Q: What chemical problem does this site pose for a binder?

A: The target, a YgjP-like metallopeptidase domain-containing protein from Propionispora, presents a strand edge beside a helix. The strand has backbone groups available for hydrogen bonding, while the helix mixes small nonpolar residues with histidines and arginine. A minibinder has to fit both surfaces at once. Every structure and binding outcome here is computed rather than measured.

Q: Here is the target sequence: MDKTITLEDRTFLCHITYQKKRKTVQLKLTNSNSLDIVAPLGCQLATIEKIVVQKSKWILSRIAQLTALSAIPVNQHIQNGAALLYQGEIFQLRFSYNNTILPVYISGQEIVIALPDQSVSPEYIATQLRKWYGHAAARQLAHRTSCWSAKLKVCPKRISIKDQKTRWGSCSSSGTVSYNWRIIMAPPSVMDYLVIHELCHFLEPNHSHKFWSLVEKFSPTYRQERNWLKKNGPLLSRIL

And here is the starting binder: MSEFKGGFSMSIKTVKLLPKLEEEILRAIENGEDPEKVIARLMKKAKKKAKKLGESDEDLESMSSVFGFFTQEVLAKQ

The predicted pose of the binder on its target:
Amino acid sequence: MDKTITLEDRTFLCHITYQKKRKTVQLKLTNSNSLDIVAPLGCQLATIEKIVVQKSKWILSRIAQLTALSAIPVNQHIQNGAALLYQGEIFQLRFSYNNTILPVYISGQEIVIALPDQSVSPEYIATQLRKWYGHAAARQLAHRTSCWSAKLKVCPKRISIKDQKTRWGSCSSSGTVSYNWRIIMAPPSVMDYLVIHELCHFLEPNHSHKFWSLVEKFSPTYRQERNWLKKNGPLLSRIL
Amino acid sequence: MSEFKGGFSMSIKTVKLLPKLEEEILRAIENGEDPEKVIARLMKKAKKKAKKLGESDEDLESMSSVFGFFTQEVLAKQ
């Protein structure tokens, strides 16, 4: 069943399906203009409409994020004004030819890169951005790993922050916890989820029911963060 | 300018030094000490501590790079 709903001058195609065993209404934004809605059997259309209106802030925020993420260059020439992701927020890249002691820094909603002149190669710009992301990730993950290891009462031996090809994180039998530096682009809650996940392997090596119960204790909304990585992870792996 | 290749590796004992050093720098600056002198002193102290913890030269470089990133942000705000 399809229904059109307007929120703040934006029109959405809502595709509604009903399931017998559901107790709640689920909303999924499939693109910037459409919602998939799964409702309990017998749920009234007016109730569904009320829920969509009540969730309008979330829907519009998610659309803004999807629109901004689609503008992030992947395997592309980085240009002045490009959209970049940092800690779950969209920043605009700004080229600066002013002499500063920082090669890359944040100012407001901008990531500013200090360039020697206008003739620098795209590869130079990408390299400076990778260095900056790598340092930011190392600092954030080092701090978060130290904090969560104390709370979980576990003792990793080493932290490694690198460009891992297949996983966001890992925990070795030798006690090394490793992270992909690209996790710095994700919201802080997703970073915390990843850190907690890897540290929980010190107590529960397998992804058993006990493992996920432990994760949920320290990251109560972990399903949201895990879903964020599943949905957005392929994009992040292609940036820089 | 070298390419970013390997990332960072540190022992957890070295990682635990970083927030303490950052706090110490911010406190010293708040008390009116010269930021550049404080950072230089504390970096030297941190390297000595990490070396005593058994960090390799690569691990000392990782620590220095991460701490240097923070200190550059502090200096830029002065």

How do they meet?

A: The binder's Phe8, Met10 and Ile12 pair through their backbones with the target's Ile161, Ile159 and Lys157. Its first and third helices lie against the target helix, around His135 and Arg139. All mutations are in the binder, and each design is compared with the parent, the best design so far.

Q: Is the design with lysine 16 to histidine predicted to bind less or more avidly than the parent?

A: Less avidly. Lys16, in the first helix, only grazes the target's Ser146, whereas histidine rests against it and forms a hydrogen bond. However, the binder's Phe8 trades its packing against target Gly134 and His135 for Ile161, which may offset the gain. Lysine stays.

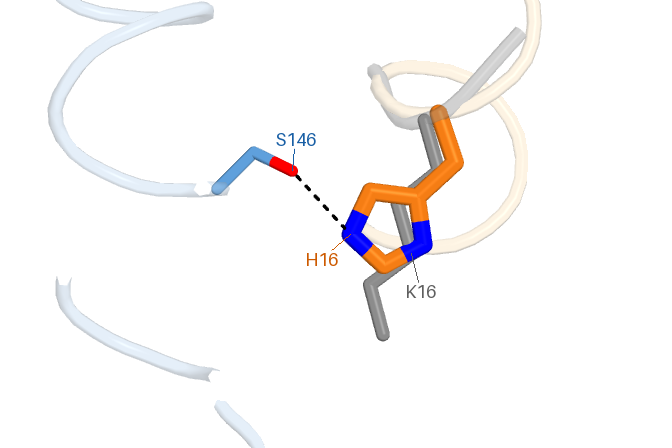
Lysine 16 to histidine beside target Ser146, with the old side chain gray, the new one orange and the target blue. Only one of the repeated predictions is pictured each time, with dashes for its possible hydrogen bonds; the text follows the consensus of the predictions, so the two can differ.

Q: Does predicted binding get worse or better with alanine 50 to isoleucine?

A: Better, most likely. Neither residue makes steady contact with the target from this position in the second helix, though the binder's Val15 now reaches target Ile159. The larger side chain may act indirectly, through the binder's own packing. Ile50 is carried forward.

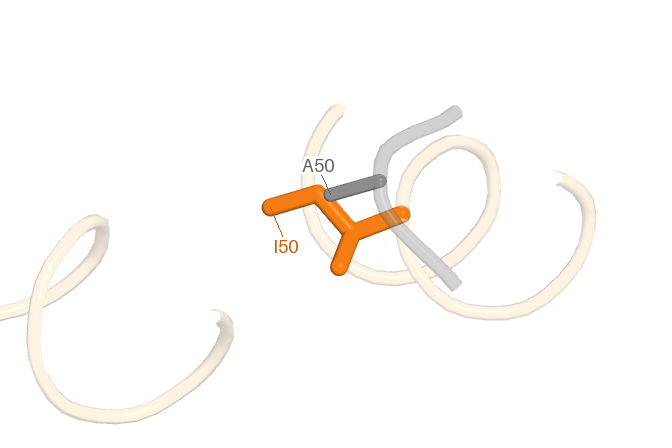
Alanine 50 to isoleucine, with no target residue close enough to draw.

Q: What's the predicted effect of serine 2 to tyrosine, phenylalanine 4 to tryptophan and phenylalanine 69 to tyrosine?

A: Neutral. In the binder's opening loop, Tyr2 just brushes target Lys131, and Trp4 covers much the same patch as phenylalanine. In its third helix, Tyr69 stays against target Trp132 and His135 and adds a hydrogen bond to the target's Val104 backbone. With no net benefit, the parent stands.

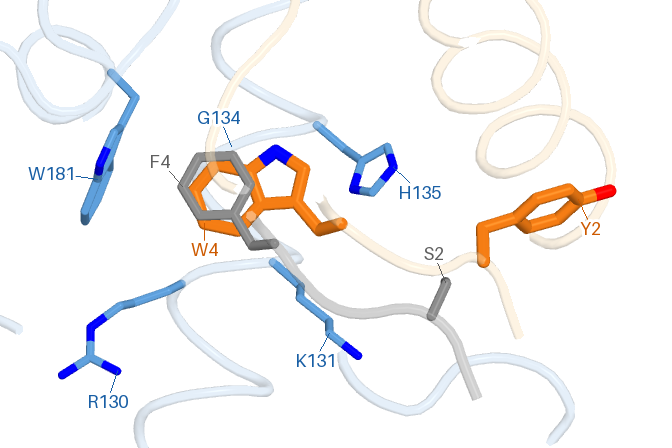
Phenylalanine 4 to tryptophan and serine 2 to tyrosine, near target Arg130, Lys131, Gly134 and Trp181.

Q: Tell me what serine 9 to asparagine, isoleucine 12 to methionine and glutamine 72 to arginine do to predicted affinity.

A: They raise it, and all are kept. Met12, at the start of the binder's first helix, retains its backbone pairing and its contact with target Pro156, leaves Ile159, and spreads over Thr145, Ser146 and Lys157. A long, flexible side chain may suit that junction. Binder Asn9 still hydrogen-bonds to target Arg158, and Arg72 settles against target Leu102, so the credit cannot be assigned to one mutation.

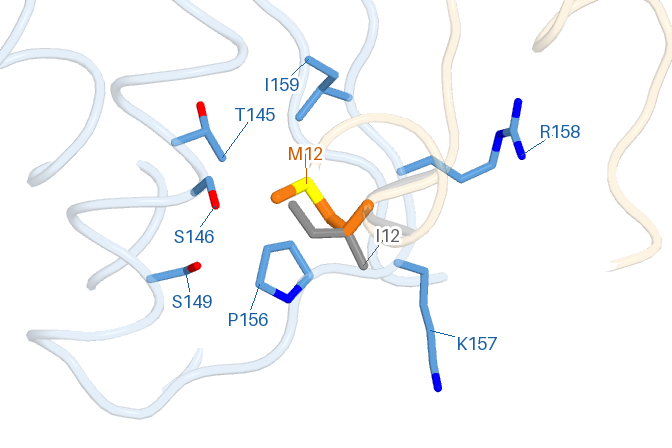
Isoleucine 12 to methionine among target Thr145, Ser146, Pro156, Lys157 and Ile159.

Q: With valine 15 to threonine, glutamate 22 to aspartate and phenylalanine 69 to valine, should the design bind less or more avidly?

A: Far less avidly, by prediction, and the binder shifts position. Its Phe69 spans target Trp132, His135, Ala136 and Arg139, but valine reaches only His135. In the first helix, Thr15 loses target Ile159, while the shorter Asp22 keeps the salt bridge to target Arg139 but loses His143. Any of these losses could matter, and the mutations are dropped.

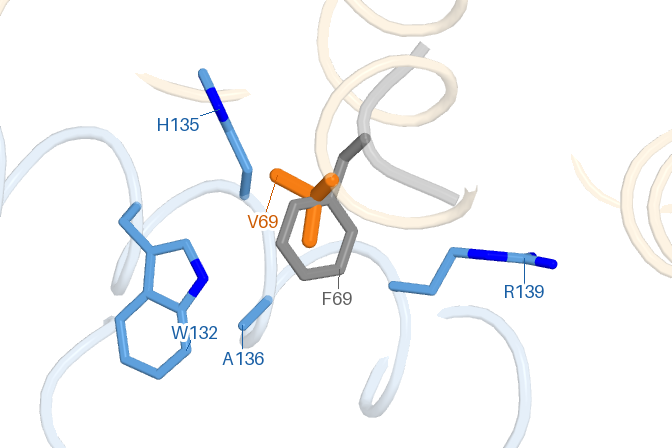
Phenylalanine 69 to valine, facing target Trp132, His135, Ala136 and Arg139.

Q: Is binding expected to get worse or better with alanine 76 to isoleucine?

A: Worse, most likely. Ala76, late in the binder's third helix, scarcely reaches target Leu102, while isoleucine lies against it. The contacts don't explain the decline. The parent keeps alanine.

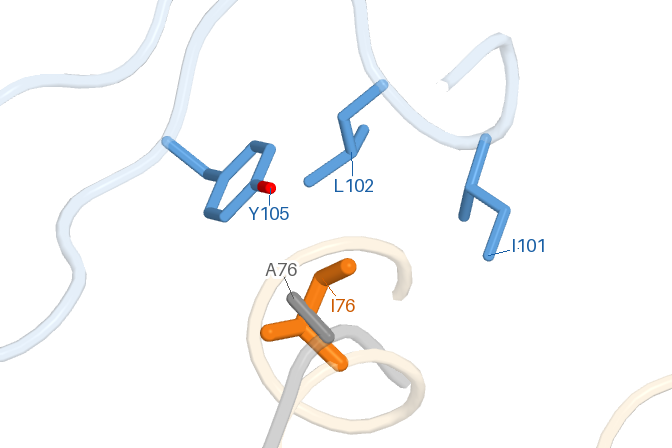
Alanine 76 to isoleucine near target Ile101, Leu102 and Tyr105.

Q: What's the modelled effect of serine 2 to tryptophan, methionine 10 to glutamate, aspartate 59 to glutamate and phenylalanine 69 to leucine?

A: Strongly negative, so none is kept. Like valine, the binder's Leu69 holds only target His135 from the patch that phenylalanine covers. Glu10 preserves the strand pairing but puts a charge in place of a nonpolar side chain. Either could be costly, even though binder Glu59 keeps the salt bridge to target Arg158 and Trp2 gains target Gly134.

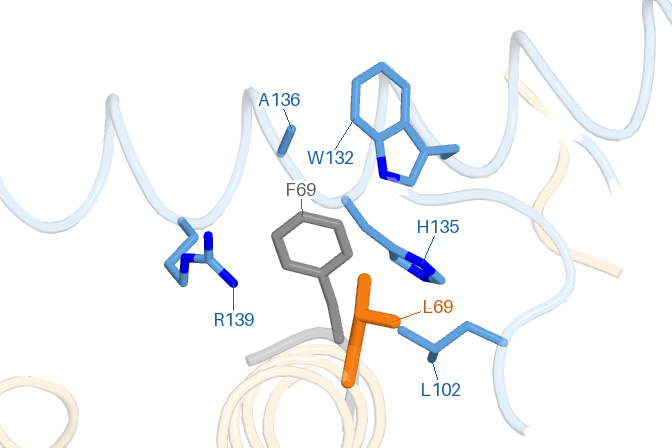
Phenylalanine 69 to leucine beside target Trp132, His135, Ala136 and Arg139.

Q: Tell me what methionine 10 to phenylalanine, serine 11 to alanine and leucine 18 to phenylalanine do to computed affinity.

A: They lower it sharply. The binder shifts, its residue 10 no longer pairs with target Ile159, and its Glu22 loses the salt bridge to target Arg139. The parent's Ser11 and Leu18 have only glancing contacts to lose, so perhaps the new rings are too bulky for the original arrangement. The parent stays.

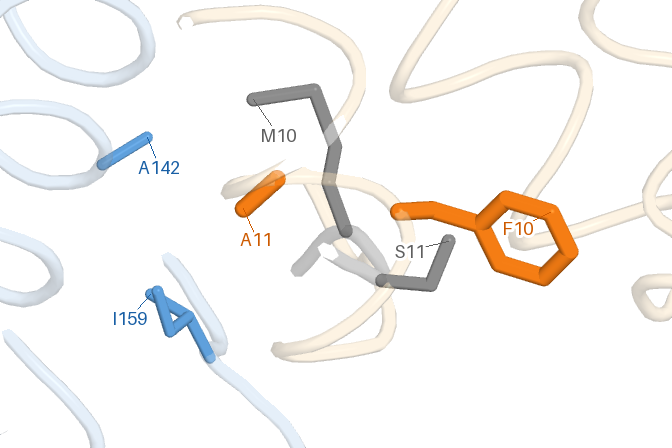
Methionine 10 to phenylalanine and serine 11 to alanine near target Ala142 and Ile159, with the old binder laid onto the new pose.

Q: Do proline 19 to isoleucine, glutamate 30 to lysine and glutamate 73 to glutamine make it bind less or more avidly?

A: More avidly, the prediction says, and this becomes the parent. Binder Ile19 touches target His143 as proline does, but restores a backbone NH, which may steady the first helix. Lys30 makes no lasting contact, and Gln73 only skims target Leu102. Elsewhere, binder Ser65 regains a hydrogen bond to target His135. No single mutation is isolated here.

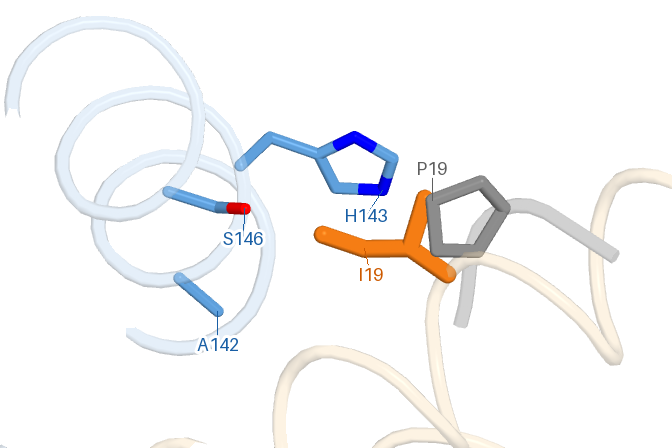
Proline 19 to isoleucine beside target Ala142, His143 and Ser146.

Q: Does modelled binding get worse or better with isoleucine 19 to phenylalanine, valine 66 to tyrosine and leucine 75 to methionine?

A: Worse, most likely. Binder Phe19 adds target Ala142, Tyr66 in the third helix adds a hydrogen bond to target Arg139, and Met75 remains peripheral. Yet binder Phe8 comes away from target Gly134 and His135, and Val15 from target Ile159. The extra bulk may disturb the fit nearby. None is retained.

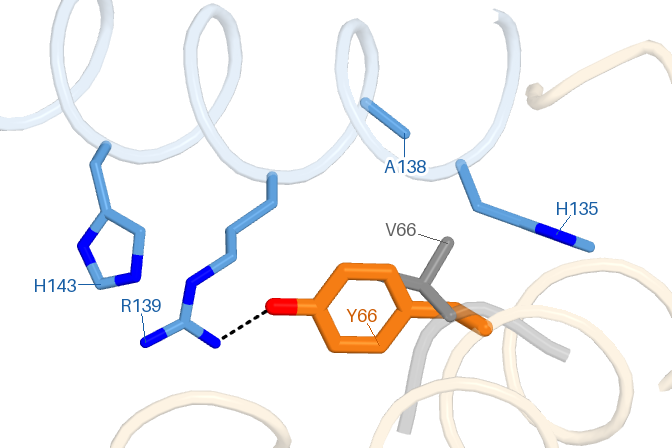
Valine 66 to tyrosine near target His135, Ala138, Arg139 and His143.

Q: What's the expected effect of glutamate 3 to aspartate?

A: Neutral. Glu3, in the binder's opening loop, has no steady partner, while aspartate forms a salt bridge with target Lys165. An ion pair on a loop may gain little against competing water. The parent is unchanged.

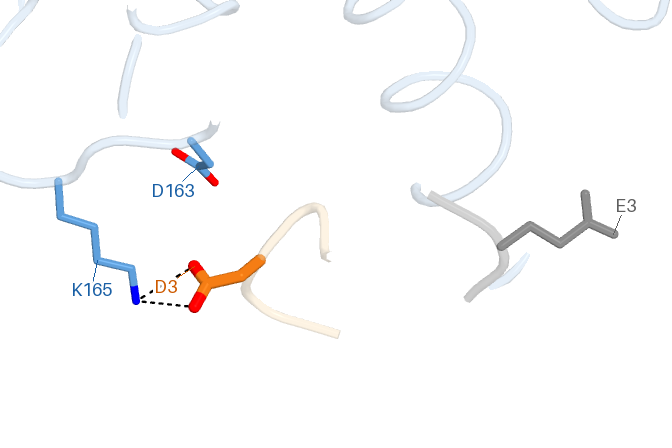
Glutamate 3 to aspartate near target Asp163 and Lys165, with the old binder overlaid on the new pose.

Q: Tell me what isoleucine 19 to alanine does to predicted affinity.

A: It lowers it. Alanine cannot reach target His143, and the binder's Glu22 also loses its hydrogen bond to that histidine. Since alanine suits helices well, this suggests that side-chain contact matters here, beyond helix stability. Ile19 stays.

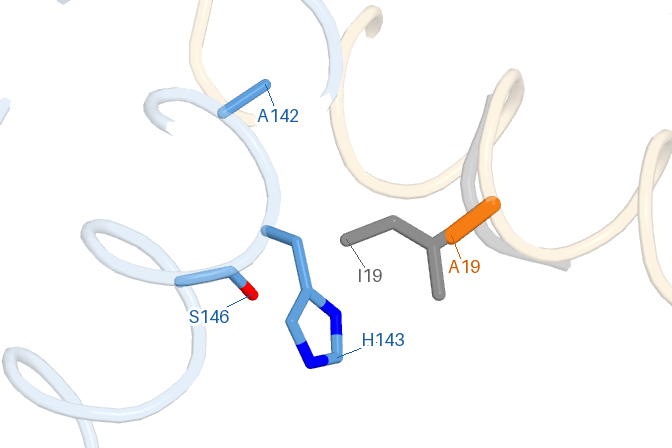
Isoleucine 19 to alanine, facing target Ala142, His143 and Ser146.

Q: Take serine 2 to glycine, glutamate 3 to aspartate, phenylalanine 4 to asparagine and glycine 6 to serine. Does that design bind less or more avidly?

A: About equally avidly, as modelled. Binder Phe4 lies against target Arg130, Lys131, Gly134 and Trp181, and asparagine gives all that up. The other mutated positions hardly engage the target before or after. The opening loop apparently contributes little, and the parent stands.

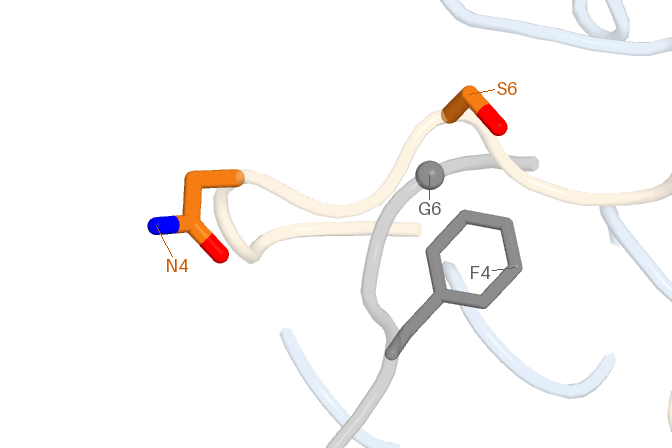
Phenylalanine 4 to asparagine and glycine 6 to serine, with the old binder laid onto the new pose and no target residue near enough to draw.

Q: Is predicted binding worse or better with phenylalanine 4 to aspartate, valine 15 to tyrosine and glutamate 22 to tryptophan?

A: Much worse, most likely. Binder Trp22 still leans on target Arg139 but loses glutamate's salt bridge and its hydrogen bond to target His143. Tyr15 meets target Ala142 and Ile159, as valine does, but its size may push the helices apart, since binder Ile19 and Val66 lose contacts. Asp4 gives up loop packing that already seems dispensable. All are dropped.

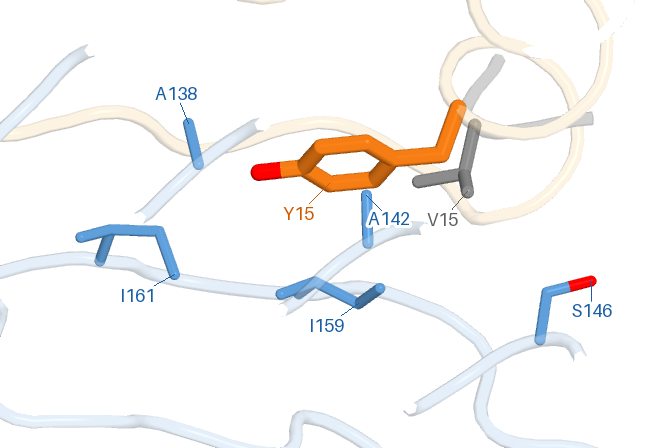
Valine 15 to tyrosine among target Ala138, Ala142, Ile159 and Ile161.

Q: What's the computed effect of glutamate 22 to arginine, glutamate 55 to leucine and glutamine 73 to asparagine?

A: Negative, so the parent remains. Binder Arg22 puts a positive charge beside target Arg139, plausibly turning attraction into repulsion. Leu55, in a binder loop, loses only a faint contact with target Arg158, and Asn73 sits more closely against target Leu102.

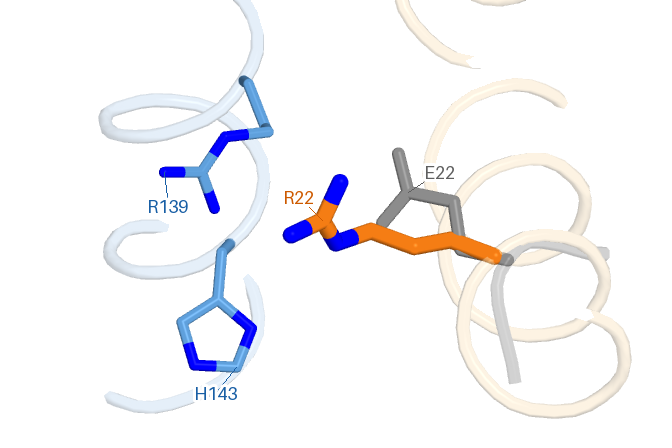
Glutamate 22 to arginine beside target Arg139 and His143.

Q: Tell me what isoleucine 25 to phenylalanine, alanine 76 to isoleucine, lysine 77 to asparagine and glutamine 78 to leucine do to expected affinity.

A: They raise it, and all are carried forward. Binder Ile76 touches target Tyr105 as well as the Leu102 that alanine reaches, and Asn77 brushes target Ile106. Phe25 and Leu78 make no steady contact. Ile76 alone is unfavorable in an earlier parent, so either its value depends on its surroundings or the other mutations supply the gain.

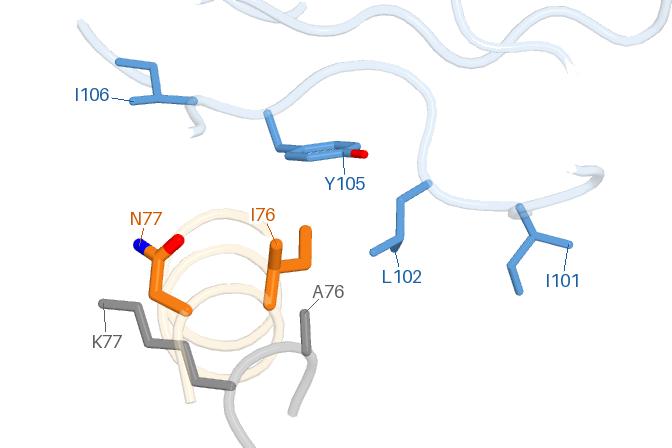
Alanine 76 to isoleucine and lysine 77 to asparagine near target Leu102, Tyr105 and Ile106.

Q: With methionine 10 to threonine, valine 15 to phenylalanine and leucine 18 to methionine, is the design predicted to bind less or more avidly?

A: Far less avidly. Binder Thr10 keeps the strand pairing, Phe15 keeps valine's partners, and Met18 loses a slight touch on target Ala142. But binder Ile19 and Glu22 both lose target His143, so a ring at position 15 may again be lifting the first helix away. The parent stays.

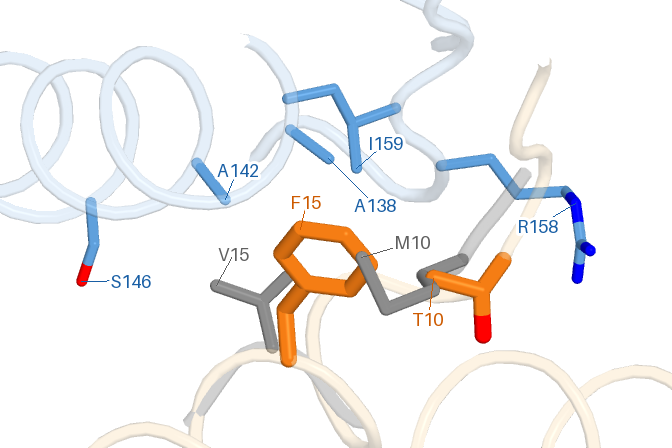
Valine 15 to phenylalanine and methionine 10 to threonine near target Ala142, Arg158 and Ile159.

Q: Does computed binding get worse or better with methionine 1 to glutamine, phenylalanine 4 to leucine and methionine 10 to arginine?

A: Much worse, most likely, and the contacts don't show why. Binder Gln1 loses only a glancing contact, Leu4 keeps target Gly134 and adds Trp181, and Arg10 still pairs with target Ile159. Because the loop tolerates other changes, losing the Met10 side chain is the likelier cause. None is kept.

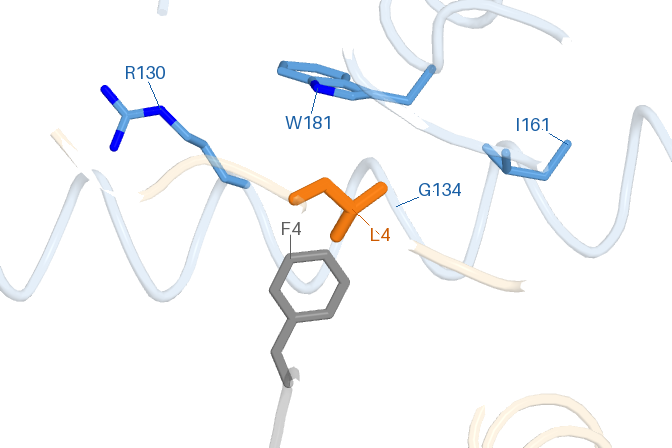
Phenylalanine 4 to leucine near target Arg130, Gly134, Ile161 and Trp181, with the old binder overlaid on the new pose.

Q: Which design comes out best overall?

A: The one carrying Asn9, Met12, Ile19, Phe25, Lys30, Ile50, Arg72, Gln73, Ile76, Asn77 and Leu78. It is predicted to bind far better than the start, with a confidently modelled interface. Its sequence is: MSEFKGGFNMSMKTVKLLIKLEEEFLRAIKNGEDPEKVIARLMKKAKKKIKKLGESDEDLESMSSVFGFFTRQVLINL

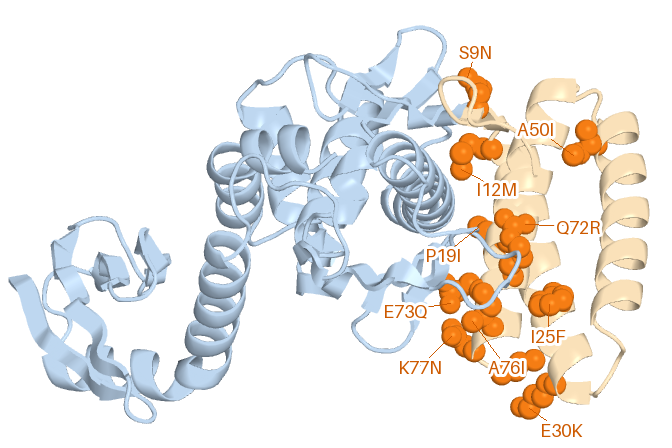
The final complex, with the target pale blue, the binder pale orange and side chains that differ from the start as orange spheres.

Q: So what does this target want from a binder?

A: The predictions favor backbone pairing from binder positions 8, 10 and 12 to the target strand, with nonpolar Phe8 and Met12 at either end and polar Asn9 and acidic Asp59 meeting target Arg158. On the binder's first helix, they favor a compact valine at 15, isoleucine at 19 against target His143, and glutamate at 22 bridging target Arg139 and His143. On its third helix, they favor an aromatic ring at 69 over target Trp132 and His135, while Ile76 suits only some contexts.

They disfavor rings at binder position 15, alanine at 19, replacing Glu22, aliphatic residues at 69 and replacing Met10, although most of that evidence comes from combined mutations. Extra contacts from the opening loop bring little predicted benefit, and a new hydrogen bond elsewhere is no guarantee of improvement when existing packing is lost.